Researcher: The target is a Lar family restriction alleviation protein from an unclassified Butyrivibrio, possibly just one domain of it.

Its sequence is: MNVTRIEDDRLKPCPFCGEKPWLAQSYAKYGFCSSLDELPEGAEARENRGTEEDPSILWEMKTYRVKCGTSKCFGNHSQYYYLSIDEALKYWNNRV

The starting binder is a nanobody with this sequence: EVQLQASGGGFVQPGGSLRLSCAASGSTSSIYAIGWFRQAPGKEREFVSAIRWRGSPYSYYADSVKGRFTISRDNSKNTVYLQMNSLRAEDTATYYCAPLYNSKYLSGLVYWGQGTQVTVSS

In silico complex, binder last:
């Protein structure tokens, strides 16, 4: 599984089940660039899906979302991923 | 602001075929390509295929699907299709479609829908 669990005490308890939430780090933003010099900050290069003469290098970025401690909780219905921990915290805590 | 909705999954026997659809709505001005990704339980999400969204419809494939899968788009319906032929048990996964960006066009919020389940079993 390419999800990394991050504990962060700044997260308020889940408003639905009361359990301690956690941050899920994964890769949920993707793109292409034509050279490694054009790789966006924070992106990680993967395979060149173009040709050697006309490259299209697949890249991916770390993204974050808050997960409830209980897998079936309504608090796990978010469809959005954030590009920073601070954004994920802000949106989660403003919902409590 | 772009929203992509995947559909068309189902159950099929090995060797069978399915066609997935990815309908785009909202603003597509920032998208370089639309791609298909898949994730089986306990495995990492992996790239499957992509097609450029504007201009000439250049297509990309993971090696594991080349020759079996074909990606296409229908501009009049704002929809991308993934034709999956010669399906194998290892193609079993939840399939997602997602926007792929040029390096000059980044946003801080990413949306992923529920995906569509493809199950290949005898």
């Amino acid at each position: 599984m390419n999800v990394t669990r991050i504990e962060d005490d700044r997260l308020k308890p889940c408003p639905f089940c009361g359990e301690k939430p956690w941050l899920a780090q994964s890769y949920a933003k993707y793109g292409f660039c034509s050279s490694l010099d054009e790789l966006p900050e924070g992106a990680e290069a993967r395979e060149n899906r173009g040709t050697e003469e006309d490259p299209s290098i697949l890249w991916e970025m770390k993204t974050y979302r808050v997960k409830c401690g209980t897998s079936k909780c309504f608090g796990n219905h978010s469809q959005y991923y954030y590009l920073s921990i601070d954004e994920a915290l802000k949106y989660w805590n403003n919902r409590v | 602001e772009v929203q992509l909705q995947a559909s068309g999954g189902g159950f099929v026997q090995p060797g069978g075929s399915l066609r997935l659809s990815c309908a785009a709505s909202g603003s597509t001005s920032s998208i370089y390509a639309i791609g298909w990704f898949r994730q089986a339980p306990g495995k990492e999400r992996e790239f499957v295929s992509a097609i450029r969204w504007r201009g000439s419809p250049y297509s990309y494939y993971a090696d594991s699907v080349k020759g079996r899968f074909t990606i296409s788009r229908d501009n009049s319906k704002n929809t991308v299709y993934l034709q999956m032929n010669s399906l194998r048990a290892e193609d079993t996964a939840t399939y997602y479609c997602a926007p792929l960006y040029n390096s000059k066009y980044l946003s801080g919020l990413v949306y992923w829908g529920q995906g569509t389940q493809v199950t290949v079993s005898s």

Where on the target does it sit?

Modeller: It sits across strands carrying target Tyr27 to Phe32 and Tyr80 to Tyr82. The binder's CDR3 loop makes backbone hydrogen bonds with both, while CDR1, CDR2 and framework side chains gather around target Phe32. Numbering is sequential along each chain and follows no antibody scheme. Every structure and outcome here is predicted by computation, and none is measured.

Researcher: What happens on changing the binder's leucine 100 to methionine and asparagine 102 to glycine, both in CDR3?

Modeller: This variant is a better predicted binder and becomes the running best. Met100 lies against target Tyr30, Gly31 and Phe32, as leucine does. Gly102, like asparagine, only grazes the target. Nearby, binder Ser103 gains a hydrogen bond to target Glu38, and binder Tyr105 replaces Leu106 against target Met61. Added flexibility may let the loop settle, but neither change can be credited alone.

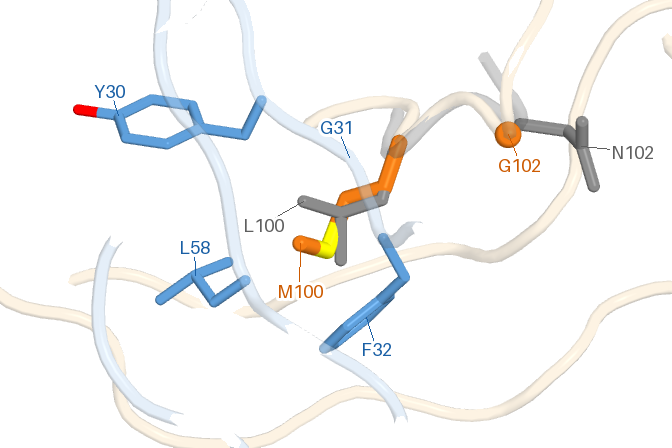
Leucine 100 to methionine and asparagine 102 to glycine, with old side chains gray, new ones orange, and target Tyr30, Gly31, Phe32 and Leu58 blue. Here and below, any dashes link polar atoms that lie close in one sampled model; some don't hold up in repeat predictions, and the text doesn't count them.

Researcher: And tyrosine 32 to glycine, in CDR1?

Modeller: It ranks far lower. Binder Tyr32 rests against target Phe32, and with glycine there the nanobody cannot be placed reliably. Losing the aromatic contact, loosening CDR1, or both could be responsible.

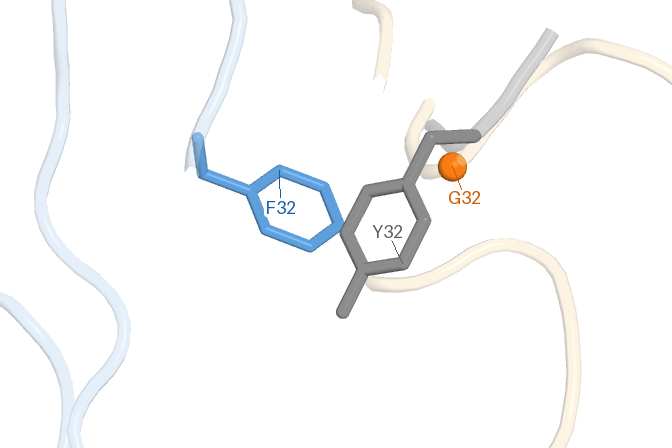
Tyrosine 32 to glycine in the binder, beside target Phe32.

Researcher: What about tyrosine 32 to methionine, tyrosine 101 to asparagine and glycine 102 to tryptophan?

Modeller: Together they are expected to hurt badly, and no dependable complex emerges. In the running best, binder Tyr101 contacts target Lys29 and Trp59 while its backbone pairs with target Tyr30 and Phe32. The variant removes that ring and the one at binder position 32, and puts bulk where glycine has none. Any of these could matter.

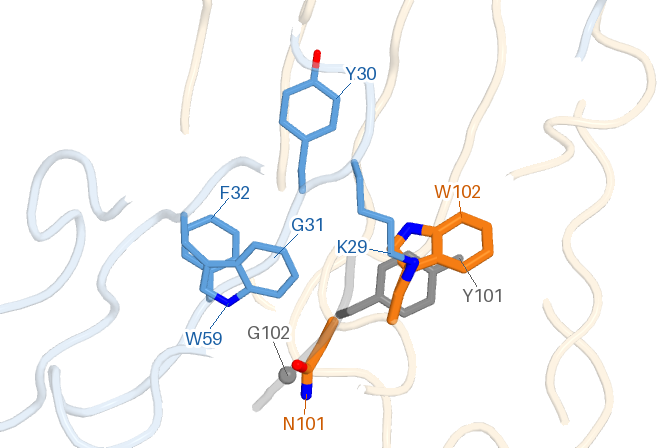
Tyrosine 101 to asparagine and glycine 102 to tryptophan, with target Lys29, Tyr30, Phe32 and Trp59.

Researcher: How do alanine 50 to phenylalanine, in CDR2, and methionine 100 to asparagine fare?

Modeller: They give a much poorer predicted binder, with an uncertain binding position. Both original side chains touch target Phe32. A large ring may crowd that spot, and a polar amide may suit its greasy surroundings badly, but the effects cannot be separated.

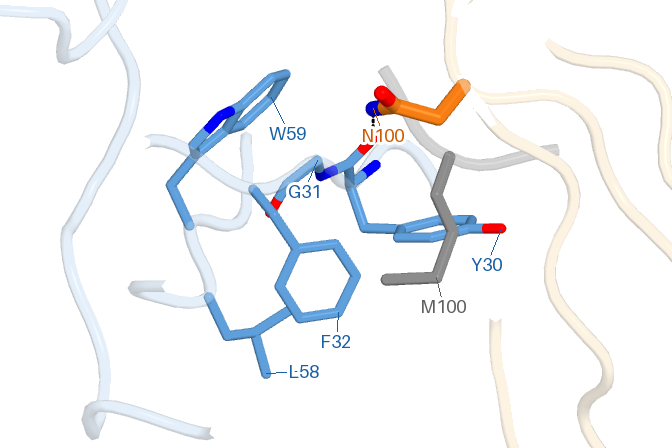
Methionine 100 to asparagine, with target Tyr30, Gly31, Phe32, Leu58 and Trp59.

Researcher: Suppose the only change is valine 110 to tyrosine, in CDR3.

Modeller: That variant ranks far below the running best. Val110 nestles against target Lys29 and Tyr81, and its backbone hydrogen-bonds to that of Tyr81. With tyrosine, the prediction finds no trustworthy arrangement, which suggests the ring is too large for this space.

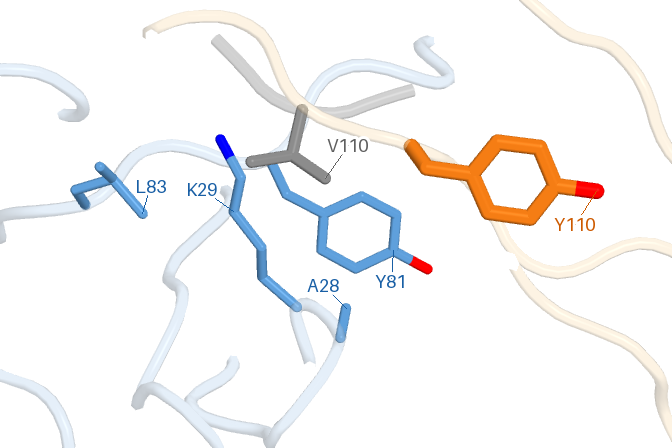
Valine 110 to tyrosine, among target Ala28, Lys29, Tyr81 and Leu83.

Researcher: What of methionine 100 to threonine, serine 107 to proline and valine 110 to leucine?

Modeller: The combination is expected to hurt greatly, and its contacts cannot be read with confidence. Threonine may cover target Tyr30 and Phe32 less well than methionine. Binder Ser107 only brushes target Lys29 and Leu83, but proline could bend the loop, while leucine may fit valine's place poorly.

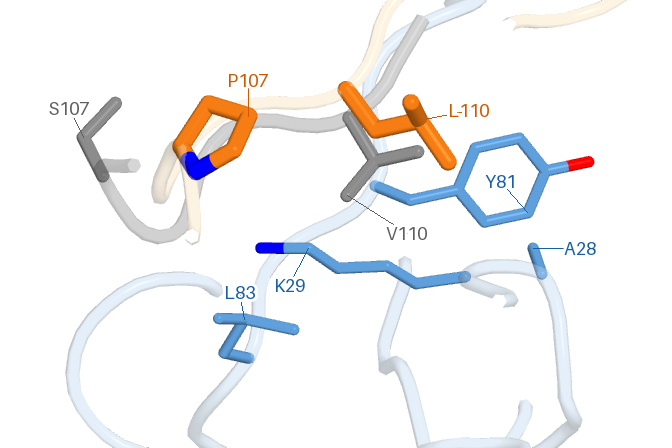
Valine 110 to leucine and serine 107 to proline, with target Ala28, Lys29, Tyr81 and Leu83.

Researcher: And tyrosine 101 to phenylalanine, serine 103 to asparagine and valine 110 to isoleucine?

Modeller: This is a far poorer predicted binder, and the contacts do not explain why. Phe101 keeps tyrosine's partners, and Asn103 hydrogen-bonds to target Ser34 as well as Glu38. Ile110 retains its backbone bond, though its side chain trades target Tyr81 for Leu83. Extra hydrogen bonds do not guarantee a higher rank.

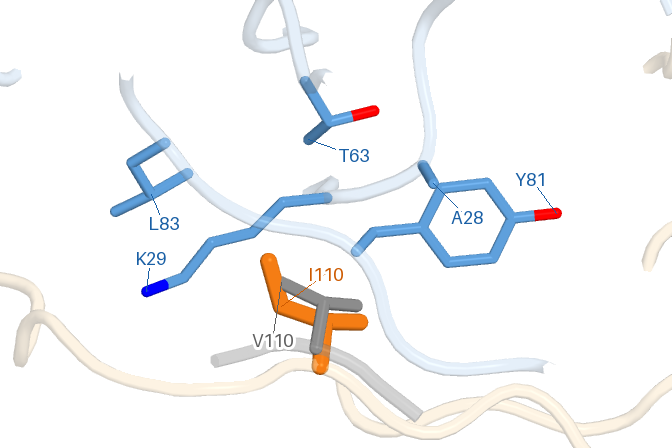
Valine 110 to isoleucine, with target Lys29, Thr63, Tyr81 and Leu83.

Researcher: What does tyrosine 101 to phenylalanine do by itself?

Modeller: It ranks about the same, so the running best keeps tyrosine. Either ring lies against target Lys29 and Trp59 with the backbone pairing intact. The hydroxyl seems dispensable, which points to the other changes, or the combination, for the previous variant's drop.

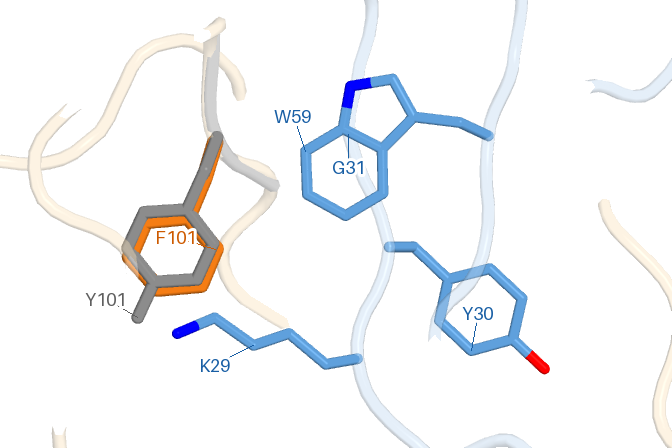
Tyrosine 101 to phenylalanine, with target Lys29, Tyr30, Gly31 and Trp59.

Researcher: How about methionine 100 to valine with glycine 102 to proline?

Modeller: The pair ranks much lower and yields no convincing placement. Valine is shorter than methionine and may fill the space by target Tyr30 and Phe32 poorly. Proline might also distort the backbone next to binder Tyr101, where it pairs with the target strand.

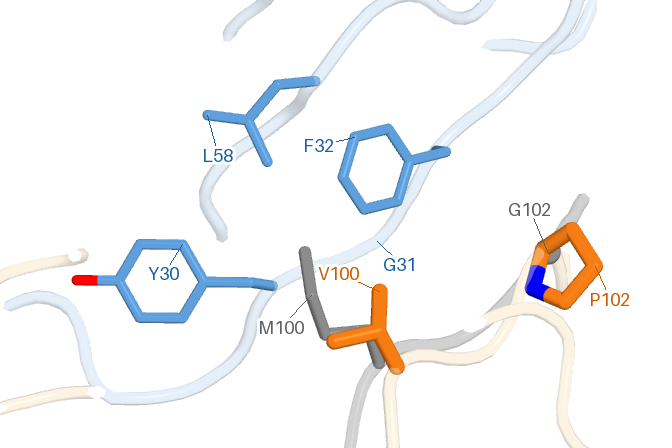
Methionine 100 to valine and glycine 102 to proline, with target Tyr30, Gly31, Phe32 and Leu58.

Researcher: And leucine 109 to glutamate, in CDR3?

Modeller: It is expected neither to help nor to hurt, and is not carried forward. Glutamate leans on target Tyr80 and Tyr82 just as leucine does, so a fully hydrophobic side chain appears unnecessary here.

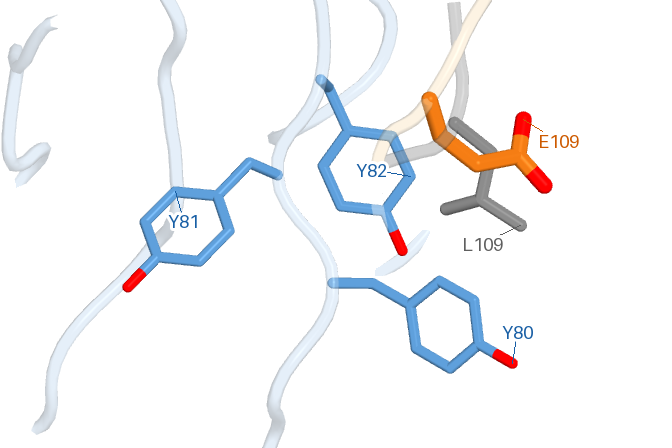
Leucine 109 to glutamate, beside target Tyr80, Tyr81 and Tyr82.

Researcher: What about leucine 109 to proline?

Modeller: Proline ranks higher, and this variant becomes the running best. It touches the same target rings, Tyr80 and Tyr82. Elsewhere, binder Leu106 gains contact with target Pro40 and Trp59, while binder Ser103 and Tyr105 let go of target Glu38 and Met61. Proline's restricted backbone may hold the loop in a shape that suits the neighboring strand pairing.

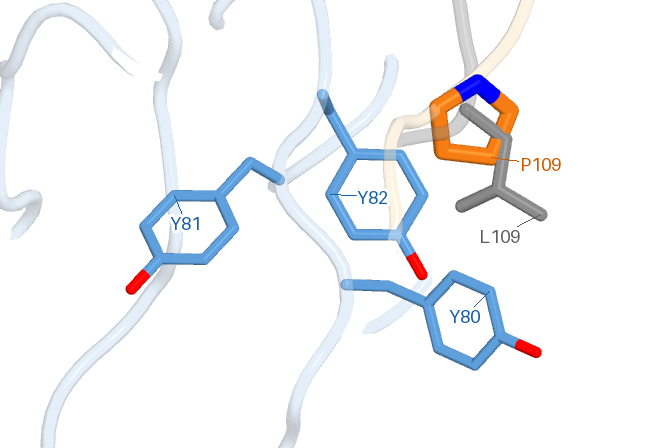
Leucine 109 to proline, beside target Tyr80, Tyr81 and Tyr82.

Researcher: From there, what comes of tyrosine 32 to methionine, glycine 102 to phenylalanine and valine 110 to leucine?

Modeller: A much poorer predicted binder results. Binder Met32 makes no lasting contact where tyrosine meets target Phe32, although the new Phe102 reaches that ring. Leu110 keeps valine's contacts, and binder Glu44 loses its hydrogen bond to target Asn2. The missing CDR1 ring is a plausible cause, but is not isolated here.

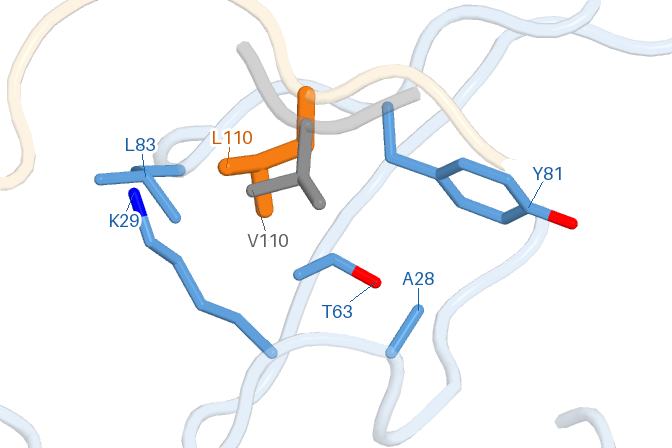
Valine 110 to leucine, with target Lys29, Thr63, Tyr81 and Leu83.

Researcher: And leucine 106 to asparagine, in CDR3?

Modeller: The rank is essentially unchanged, and leucine stays. Asparagine keeps the backbone hydrogen bond to target Lys29 but gives up target Pro40 and Trp59. Binder Tyr105 comes to rest on target Pro40 and Met61, perhaps making up the difference.

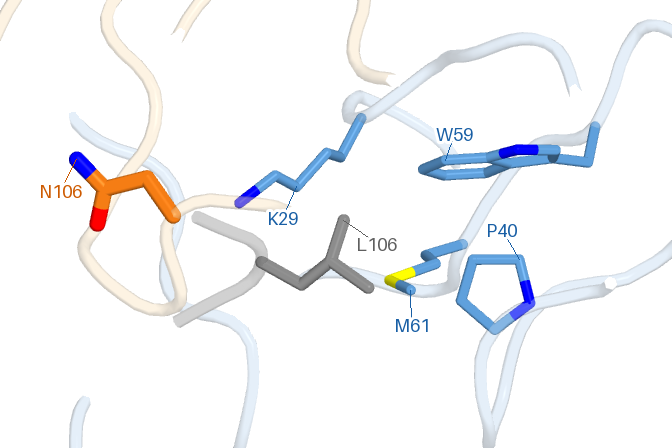
Leucine 106 to asparagine, with target Lys29, Pro40, Trp59 and Met61.

Researcher: How does proline 109 to isoleucine compare?

Modeller: It is expected to hurt. Isoleucine still meets target Tyr80 and Tyr82 and even reaches Tyr91, but binder Leu106 loses target Pro40 and Trp59. This fits the idea that loop shape matters more than hydrophobic bulk at position 109.

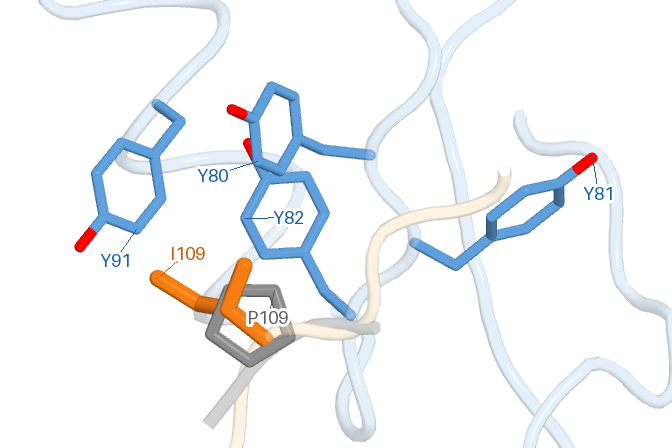
Proline 109 to isoleucine, with target Tyr80, Tyr81, Tyr82 and Tyr91.

Researcher: Consider tyrosine 101 to tryptophan, proline 109 to phenylalanine and valine 110 to isoleucine.

Modeller: That variant ranks far lower. Each new residue keeps its predecessor's contacts, and Ile110 adds side-chain contact with target Tyr81 and Leu83. Binder Leu106 again leaves target Pro40 and Trp59. Losing proline's restraint may contribute, but the contacts hardly account for so large a fall.

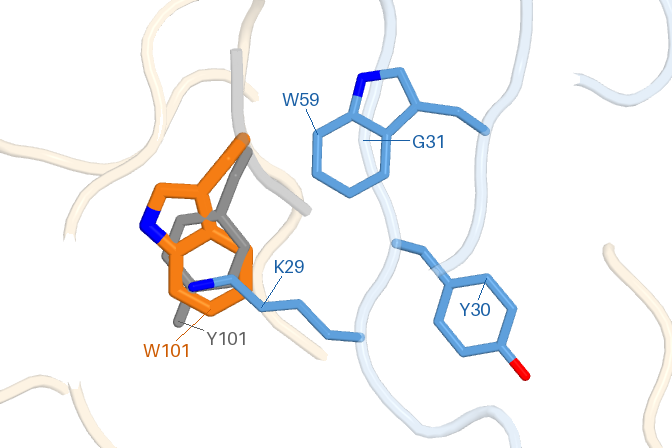
Tyrosine 101 to tryptophan, with target Lys29, Tyr30, Gly31 and Trp59.

Researcher: What about leucine 106 to tyrosine, valine 110 to leucine and tyrosine 111 to phenylalanine?

Modeller: These are expected to hurt severely, leaving the bound arrangement unresolved. Binder Tyr111 lies against target Gln79 and Tyr80 and hydrogen-bonds to Gln79, a bond phenylalanine probably cannot keep. The larger side chains at binder positions 106 and 110 could also be to blame.

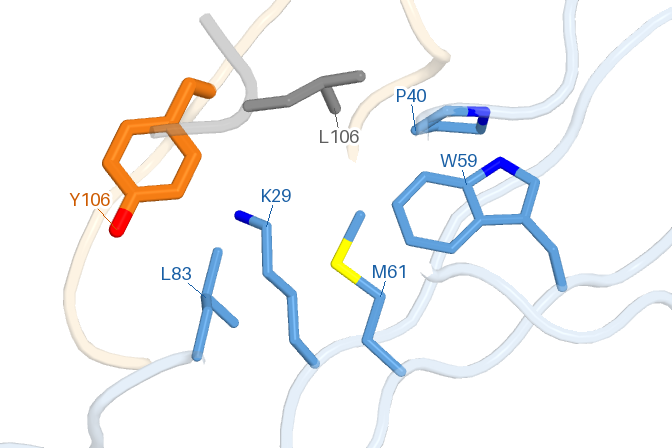
Leucine 106 to tyrosine, with target Lys29, Pro40, Trp59 and Met61.

Researcher: And alanine 50 to phenylalanine, tyrosine 101 to leucine and valine 110 to proline?

Modeller: The variant is a far poorer predicted binder, with no reliable fit to the target. Proline lacks an amide hydrogen, so it could disrupt the backbone pairing with target Tyr81. Crowding at target Phe32 and losing the ring beside target Lys29 and Trp59 are also possible causes.

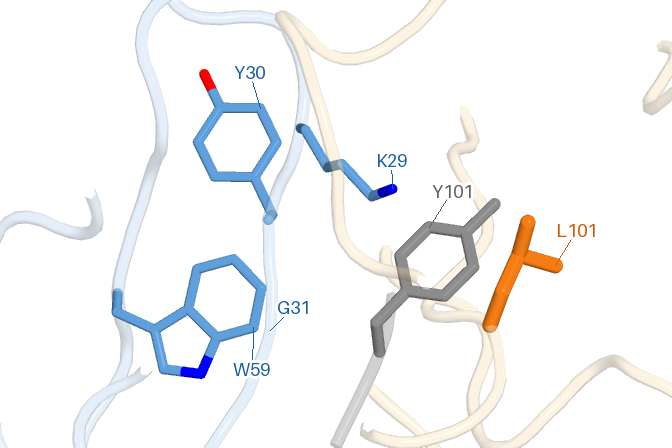
Tyrosine 101 to leucine, with the variant laid onto the earlier design's pose beside target Lys29, Tyr30, Gly31 and Trp59.

Researcher: What follows from arginine 54 to lysine and tyrosine 58 to glutamine in CDR2, with glycine 108 to glutamate in CDR3?

Modeller: Together they are expected to help, and all three enter the running best. Position 54 has no stable target contact either way, and Gln58 loses tyrosine's faint touch on target Thr51. Glu108 hydrogen-bonds to target Lys29 through its backbone, where glycine only skims it. Binder Tyr105 gains a similar bond, though Pro109 loses target Tyr80. A better grip on Lys29 may explain the gain, but no salt bridge appears and no change is isolated.

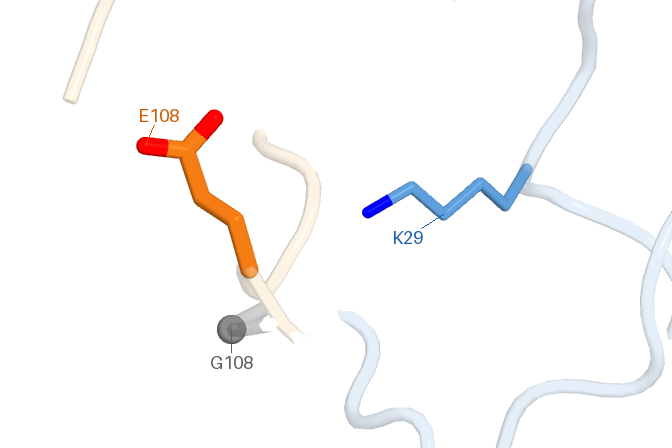
Glycine 108 to glutamate, beside target Lys29.

Researcher: How about alanine 33 to isoleucine, in CDR1, with tyrosine 101 to glutamate?

Modeller: The pair ranks far below the running best. Glu101 keeps the backbone pairing and adds a salt bridge to target Lys29. Ile33 presses on target Phe32, which alanine scarcely reaches, but binder Tyr32 loses its own contact there. The new charge pair apparently cannot offset the lost aromatic contacts, though either change could be responsible.

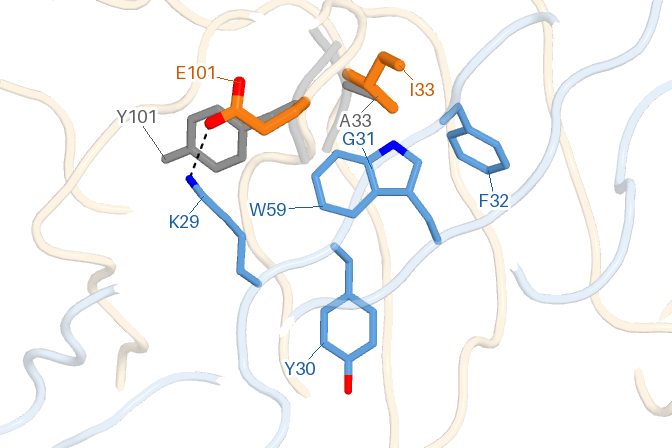
Tyrosine 101 to glutamate and alanine 33 to isoleucine, with target Lys29, Tyr30, Phe32 and Trp59.

Researcher: Which design is best overall?

Modeller: The one carrying Lys54, Gln58, Met100, Gly102, Glu108 and Pro109. It is a far better predicted binder than the start, and its interface is modelled with confidence.

Its sequence is: EVQLQASGGGFVQPGGSLRLSCAASGSTSSIYAIGWFRQAPGKEREFVSAIRWKGSPQSYYADSVKGRFTISRDNSKNTVYLQMNSLRAEDTATYYCAPMYGSKYLSEPVYWGQGTQVTVSS

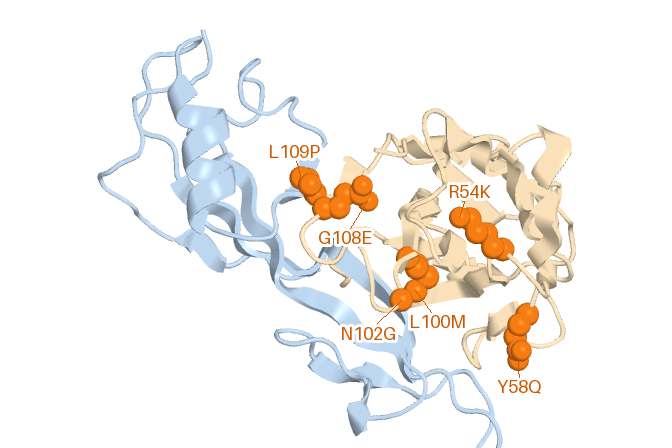
The whole final complex, with the target pale blue, the binder pale orange and side chains that differ from the start as orange spheres.

Researcher: So what does this target want from a binder?

Modeller: The predictions favor backbone pairing along its strands: binder Tyr101 with target Tyr30 and Phe32, and binder Val110 and Trp112 with target Tyr81 and Gln79, respectively. They also favor a largely nonpolar cradle for target Phe32, made of binder Tyr32, Phe47, Ala50, Tyr60 and Met100, although the framework residues are never varied.

Within CDR3, they favor methionine at 100 together with glycine at 102, tyrosine or phenylalanine at 101, proline at 109 and compact valine at 110, with the loop's backbone hydrogen-bonding to target Lys29. Binder position 106 accepts leucine or asparagine, and Glu108 is supported only alongside its CDR2 companions.

The clearest things to avoid in the binder are glycine at 32 and tyrosine at 110, and less severely isoleucine in place of Pro109. Every variant that replaces Val110, enlarges Ala50 or Gly102, shortens Met100 or removes the ring at 101 also ranks far lower, though most of that evidence comes from combined changes. The predictions seem to reward a well-fitting loop more than added contacts.